# Nanobody variants against a Bacillota nucleotidyltransferase domain

The target is a polymerase beta nucleotidyltransferase domain-containing protein from Bacillota.

Target sequence: MIQQKHIIKCNLSDAIIRDMEAIAKRYPIRKIVLFGSRARGDNRINSDIDIAIYTFSDFDCNNEGGFVSEIEDINTLLKFDIVFMNDVNDSKLISNINRDGVVIYERL

Starting nanobody (VHH): EVQLVESGGGVVQPGGSLRLSCAASGFSIRYSKLYWYRQAAGIERELIASITKSGKSAYVDSVKGRFTISRDNSENTMYLQMNSLRAEDTGLYYCASYYDTYGGGVFVEYEYWGQGTLVTVSS

The site centres on the target's I74–K79 loop, flanked by helical residues E64, V68, E72 and D73 and a strand carrying F80, D81, I82 and F84. Numbering is sequential along each chain and follows no antibody scheme.

All structures and binding outcomes here are computed, not measured. Each step compares one change to the nanobody with the incumbent, the best design so far.

## Step 1: S50I

Will S50I let the binder engage the target more strongly?

Prediction: No, far less strongly. In CDR2, S50 hydrogen-bonds to the backbone of target T76 and L77 and rests against L77. Isoleucine adds bulk and lacks the hydroxyl, which may explain why no reliable complex emerges.

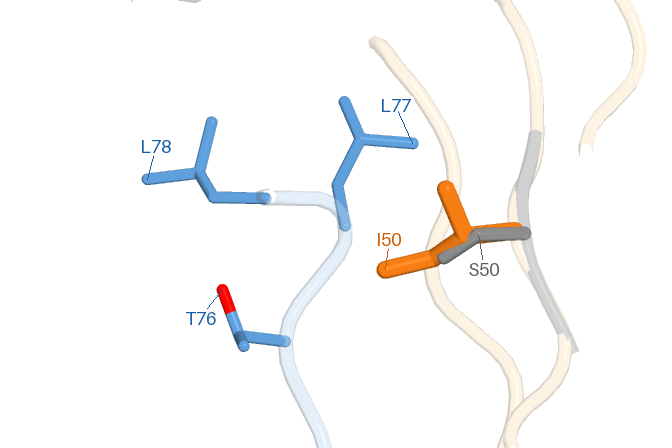
S50I overlaid on the earlier pose near T76, L77 and L78, with the old side chain gray, the new orange and target residues blue. Throughout, dashed lines are the polar contacts of just the one model drawn; the text goes by what most predictions agree on, which may be fewer bonds.

## Step 2: Y35H

Following Y35H, how does the binder compare with the incumbent?

Prediction: It binds far worse. Y35 in CDR1 lies against target K79. With the smaller, more polar histidine, the binder's placement becomes uncertain, and the contacts do not reveal why.

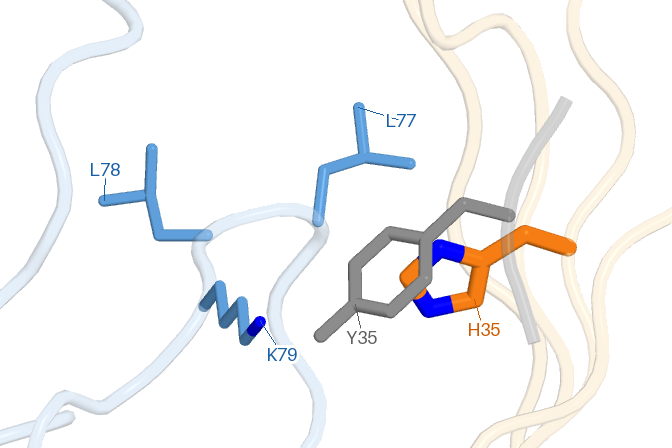
Y35H beside target L77, L78 and K79.

## Step 3: E109L

Would swapping in E109L be an upgrade for binding?

Prediction: No, a large downgrade. E109 in CDR3 forms a salt bridge with target K79, though it also sits near the negative D81. Leucine yields no dependable pose, suggesting that the attraction outweighs the repulsion.

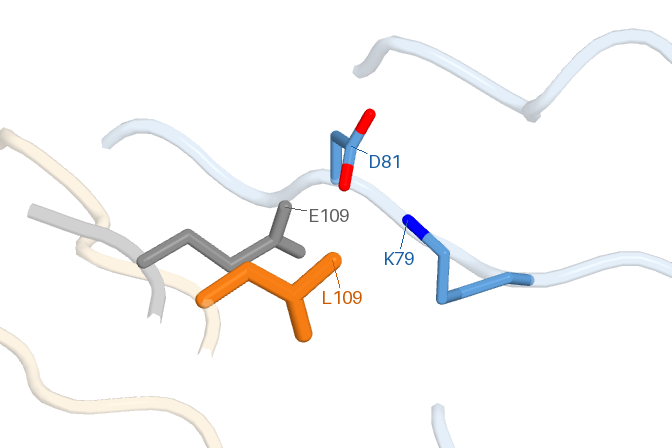
E109L beside target K79 and D81.

## Step 4: Y59D

What verdict would you give Y59D?

Prediction: Unfavourable; binding goes down. Y59 in CDR2 only grazes target L77. Aspartate makes no lasting contact, and the binder sits differently. So slight an original contact hardly explains the decline.

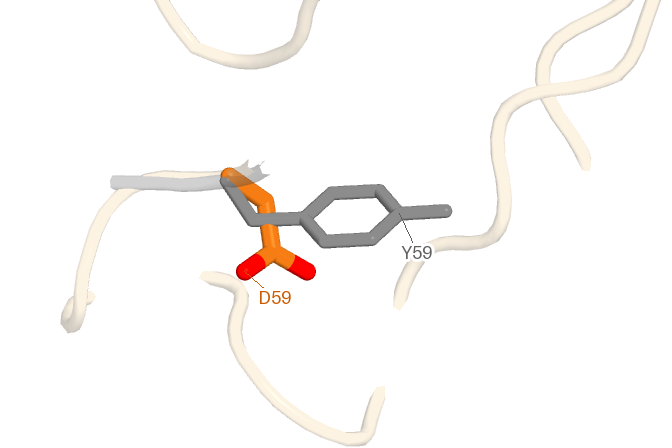
Y59D, with the old binder overlaid on the new pose and no target residue close enough to draw.

## Step 5: Y98R

Does Y98R strengthen the binder's hold?

Prediction: No, it gets much weaker. Y98 in CDR3 presses against target K79, whereas the arginine variant cannot be placed with confidence. A positive charge next to that lysine is plausibly repelled.

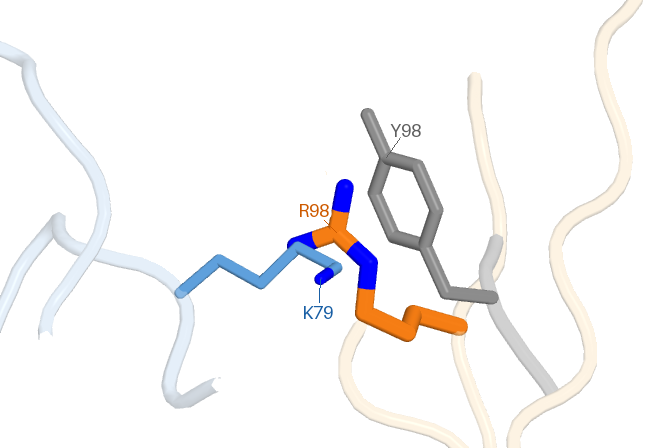
Y98R overlaid on the earlier pose near target K79.

## Step 6: A58V

Will A58V let the binder engage more strongly?

Prediction: No, far less strongly. A58 in CDR2 fits against target T76 and L77. Valine leaves the pose unresolved, perhaps because its branched side chain needs more room than the loop allows.

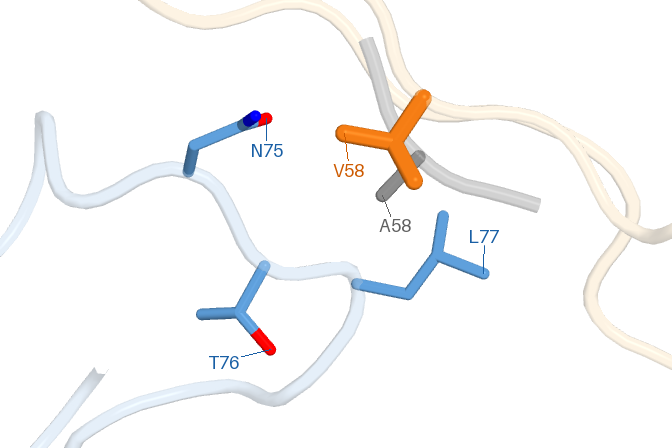
A58V beside target N75, T76 and L77.

## Step 7: Y35T

After Y35T, how does binding compare with the incumbent's?

Prediction: It is comparable. Threonine gives up the packing on target K79. New contacts may compensate: binder S57 and Y102 hydrogen-bond to target N75 and D87 respectively, and binder D100 meets target E72. The starting design remains the incumbent.

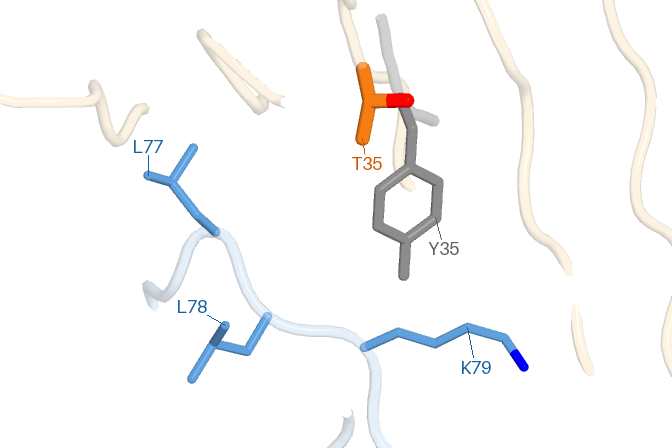
Y35T beside target L77, L78 and K79.

## Step 8: Y102S

Suppose Y102S is swapped in. Is that an upgrade?

Prediction: Yes, an upgrade, and it is carried forward. Y102 in CDR3 lies against target D87 and V88 and hydrogen-bonds to their backbone. Serine merely brushes target E64. These contacts do not explain the gain, though a smaller residue might let CDR3 settle more comfortably.

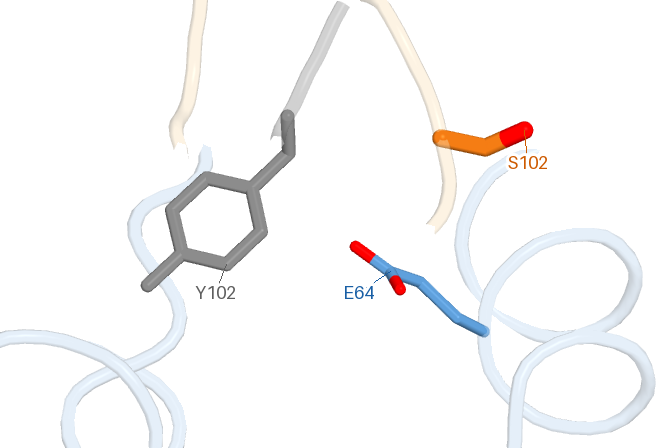
Y102S near target E64, with the old binder overlaid on the new pose.

## Step 9: K53A

What is the verdict on K53A?

Prediction: Favourable; binding goes up, and the change is kept. K53 in CDR2 touches and hydrogen-bonds to target S69, while alanine just skims D73. Possibly that bond does not repay the cost of immobilising a long, flexible lysine.

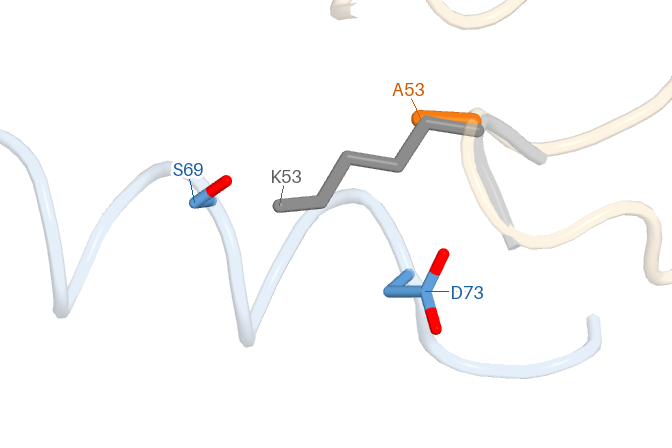
K53A beside target S69 and D73.

## Step 10: S54F

Does S54F tighten the binder's hold?

Prediction: No, it loosens greatly. S54 in CDR2 hydrogen-bonds to target D73 through backbone and side chain. Phenylalanine only leans on D73, and binder K56 gains packing there too. Such packing seems a poor substitute for hydrogen bonds to a carboxylate.

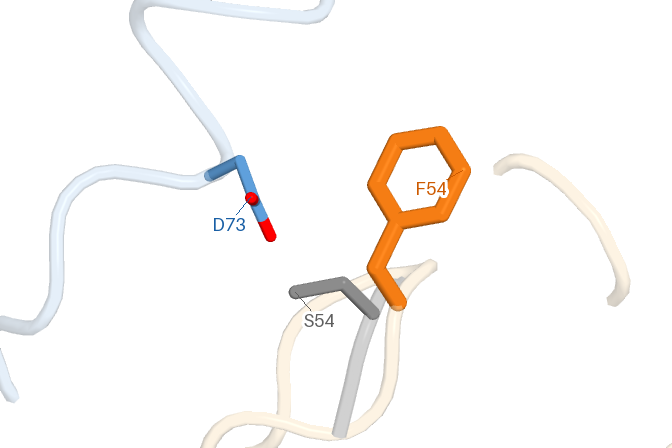
S54F beside target D73.

## Step 11: D100Y

Will D100Y let the binder engage more strongly?

Prediction: Yes, more strongly, and this variant becomes the incumbent. Before the change, D100 in CDR3 has no consistent partner. Tyrosine rests on target V68 and E72 and hydrogen-bonds to E72 and the F80 backbone. Binder F107 also gains packing against target E64, V68 and I82. A neutral ring bearing a hydroxyl probably suits this acidic, partly hydrophobic surface better than another acid.

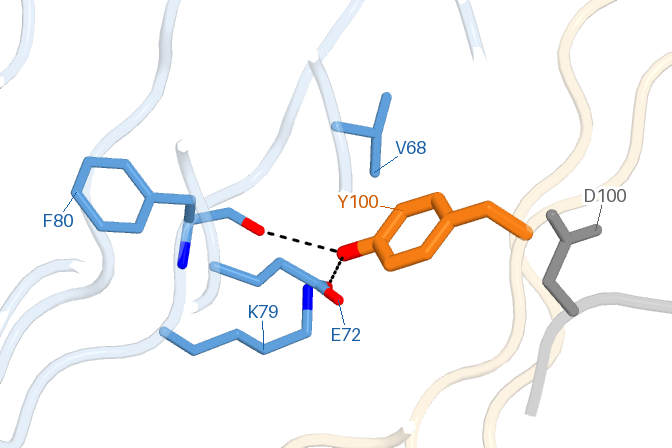
D100Y among target V68, E72, K79 and F80.

## Step 12: K33Y

Following K33Y, how does the binder compare with the incumbent?

Prediction: It binds far worse. K33 in CDR1 donates hydrogen bonds to the backbone of target T76 and L78. Tyrosine gives no trustworthy pose; its rigid ring presumably cannot mimic an amine on a flexible chain.

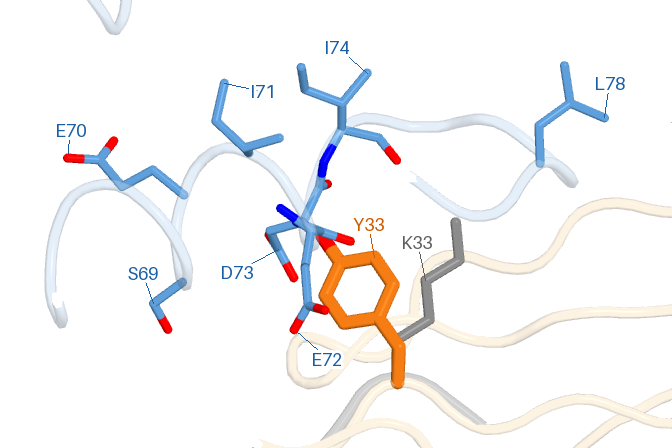
K33Y overlaid on the earlier pose near target S69–I74 and L78.

## Step 13: Y100R

Would Y100R be an upgrade?

Prediction: No, more of a wash, so tyrosine stays. Arginine keeps the bond to the target's F80 backbone, forms a salt bridge with E72 and touches I82, but brings positive charge near K79. Binder F107 loses its packing on target V68 and I82. Gains and losses appear to cancel.

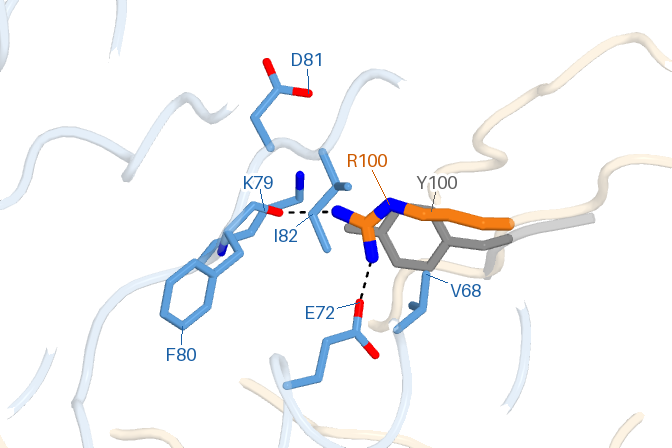
Y100R among target V68, E72 and K79–I82.

## Step 14: Y35F

What verdict does Y35F earn?

Prediction: Neutral; binding is flat, and the incumbent stands. Phenylalanine lies against target K79 as tyrosine does, suggesting that the hydroxyl contributes little.

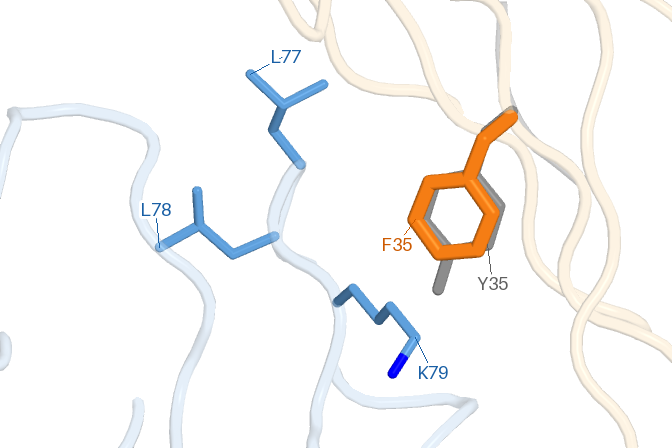
Y35F beside target L77, L78 and K79.

## Step 15: Y59E

Does Y59E strengthen the binder's hold?

Prediction: No, it stays roughly where it was, and Y59 remains. Glutamate still grazes target L77, although binder S50 loses its bond to the target's T76 backbone. Since aspartate fares worse in the starting design, negative charge alone seems not to decide the outcome here.

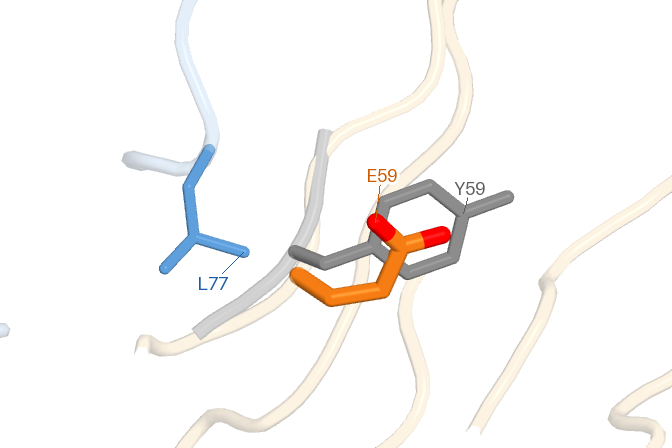
Y59E beside target L77.

## Step 16: Y35W

Will Y35W let the binder engage more strongly?

Prediction: No, less strongly. Tryptophan retains the contact with target K79 and adds a hydrogen bond to the L77 backbone, while binder A58 gains packing on target T76. However, binder S50 and Y100 lose their bonds to the target backbone at L77 and F80 respectively, and binder F107 leaves target I82. The larger ring may unsettle the wider interface.

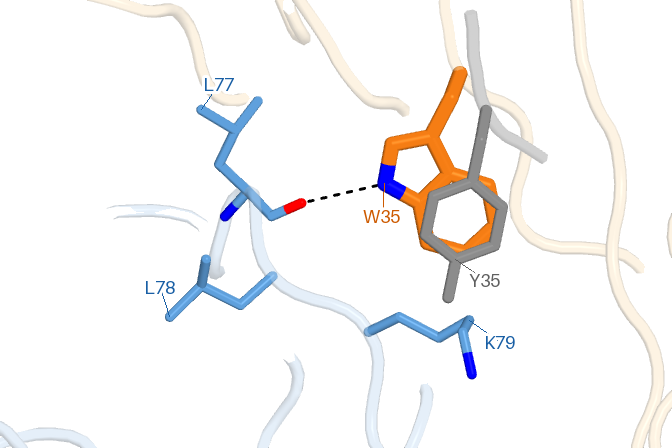
Y35W beside target L77, L78 and K79.

## Step 17: K33V

After K33V, how does binding compare with the incumbent's?

Prediction: It is far worse. Valine's short, nonpolar side chain cannot reproduce lysine's bonds to the target backbone at T76 and L78, and no convincing pose results. Together with K33Y, this points to a need for the amine.

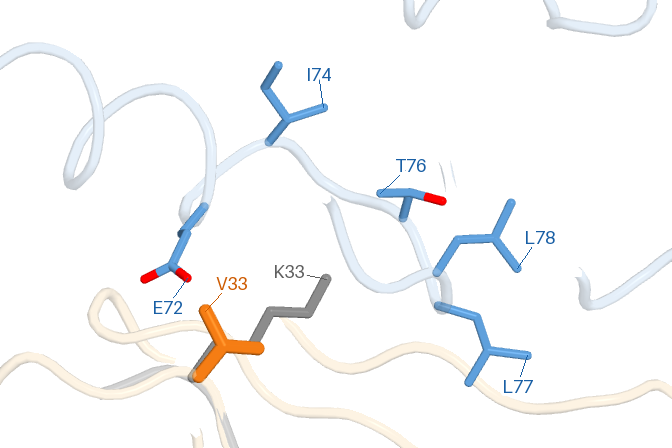
K33V overlaid on the earlier pose near target E72, I74 and T76–L78.

## Step 18: T52N

Is swapping in T52N an upgrade?

Prediction: No, a downgrade. T52 in CDR2 touches and hydrogen-bonds to target D73. Asparagine stays in contact but bonds to that residue's backbone instead, and binder K56 loses its salt bridge and hydrogen bond with D73. Disturbing this network is the likely cost.

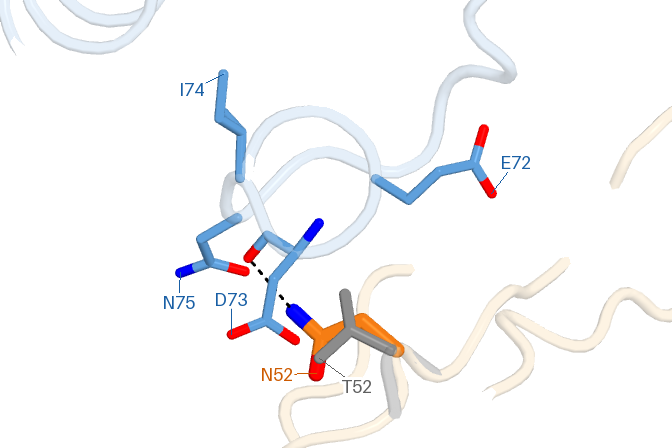
T52N beside target E72–N75.

## What this target wants from a binder

The best design carries Y102S + K53A + D100Y and is predicted to bind far better than the start, with a confidently modelled interface.

Final sequence: EVQLVESGGGVVQPGGSLRLSCAASGFSIRYSKLYWYRQAAGIERELIASITASGKSAYVDSVKGRFTISRDNSENTMYLQMNSLRAEDTGLYYCASYYYTSGGGVFVEYEYWGQGTLVTVSS

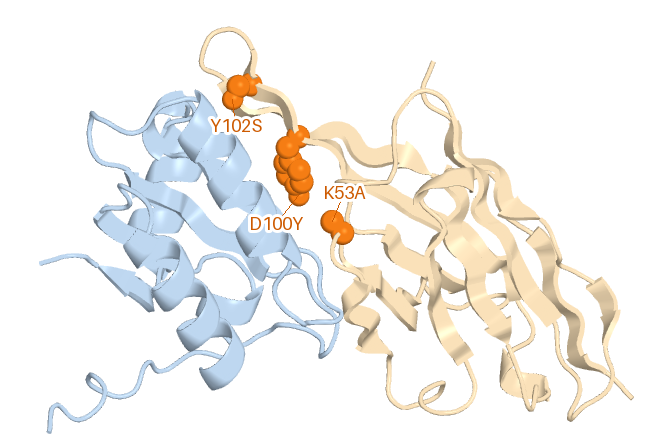
The final complex, with the target pale blue, the binder pale orange and side chains that differ from the start as orange spheres.

Along the target's T76–L78 backbone, the predictions favour hydrogen-bond donors, binder K33 and S50, with a small A58 alongside. Around target D73 they favour the polar network of binder T52, S54 and K56. Target K79 suits the binder's aromatic Y98 and acidic E109. Binder position 35 accepts tyrosine, phenylalanine or threonine, but fares worse with tryptophan and far worse with histidine.

Near target V68, E72 and F80, tyrosine or arginine serves at binder position 100, with tyrosine accompanied by broader packing from binder F107. Alanine at 53 and serine at 102 outrank the larger residues they replace.

The predictions argue against adding bulk at binder positions 50, 54 or 58, removing the charge at 33 or 109, and placing arginine at 98, asparagine at 52 or aspartate at 59.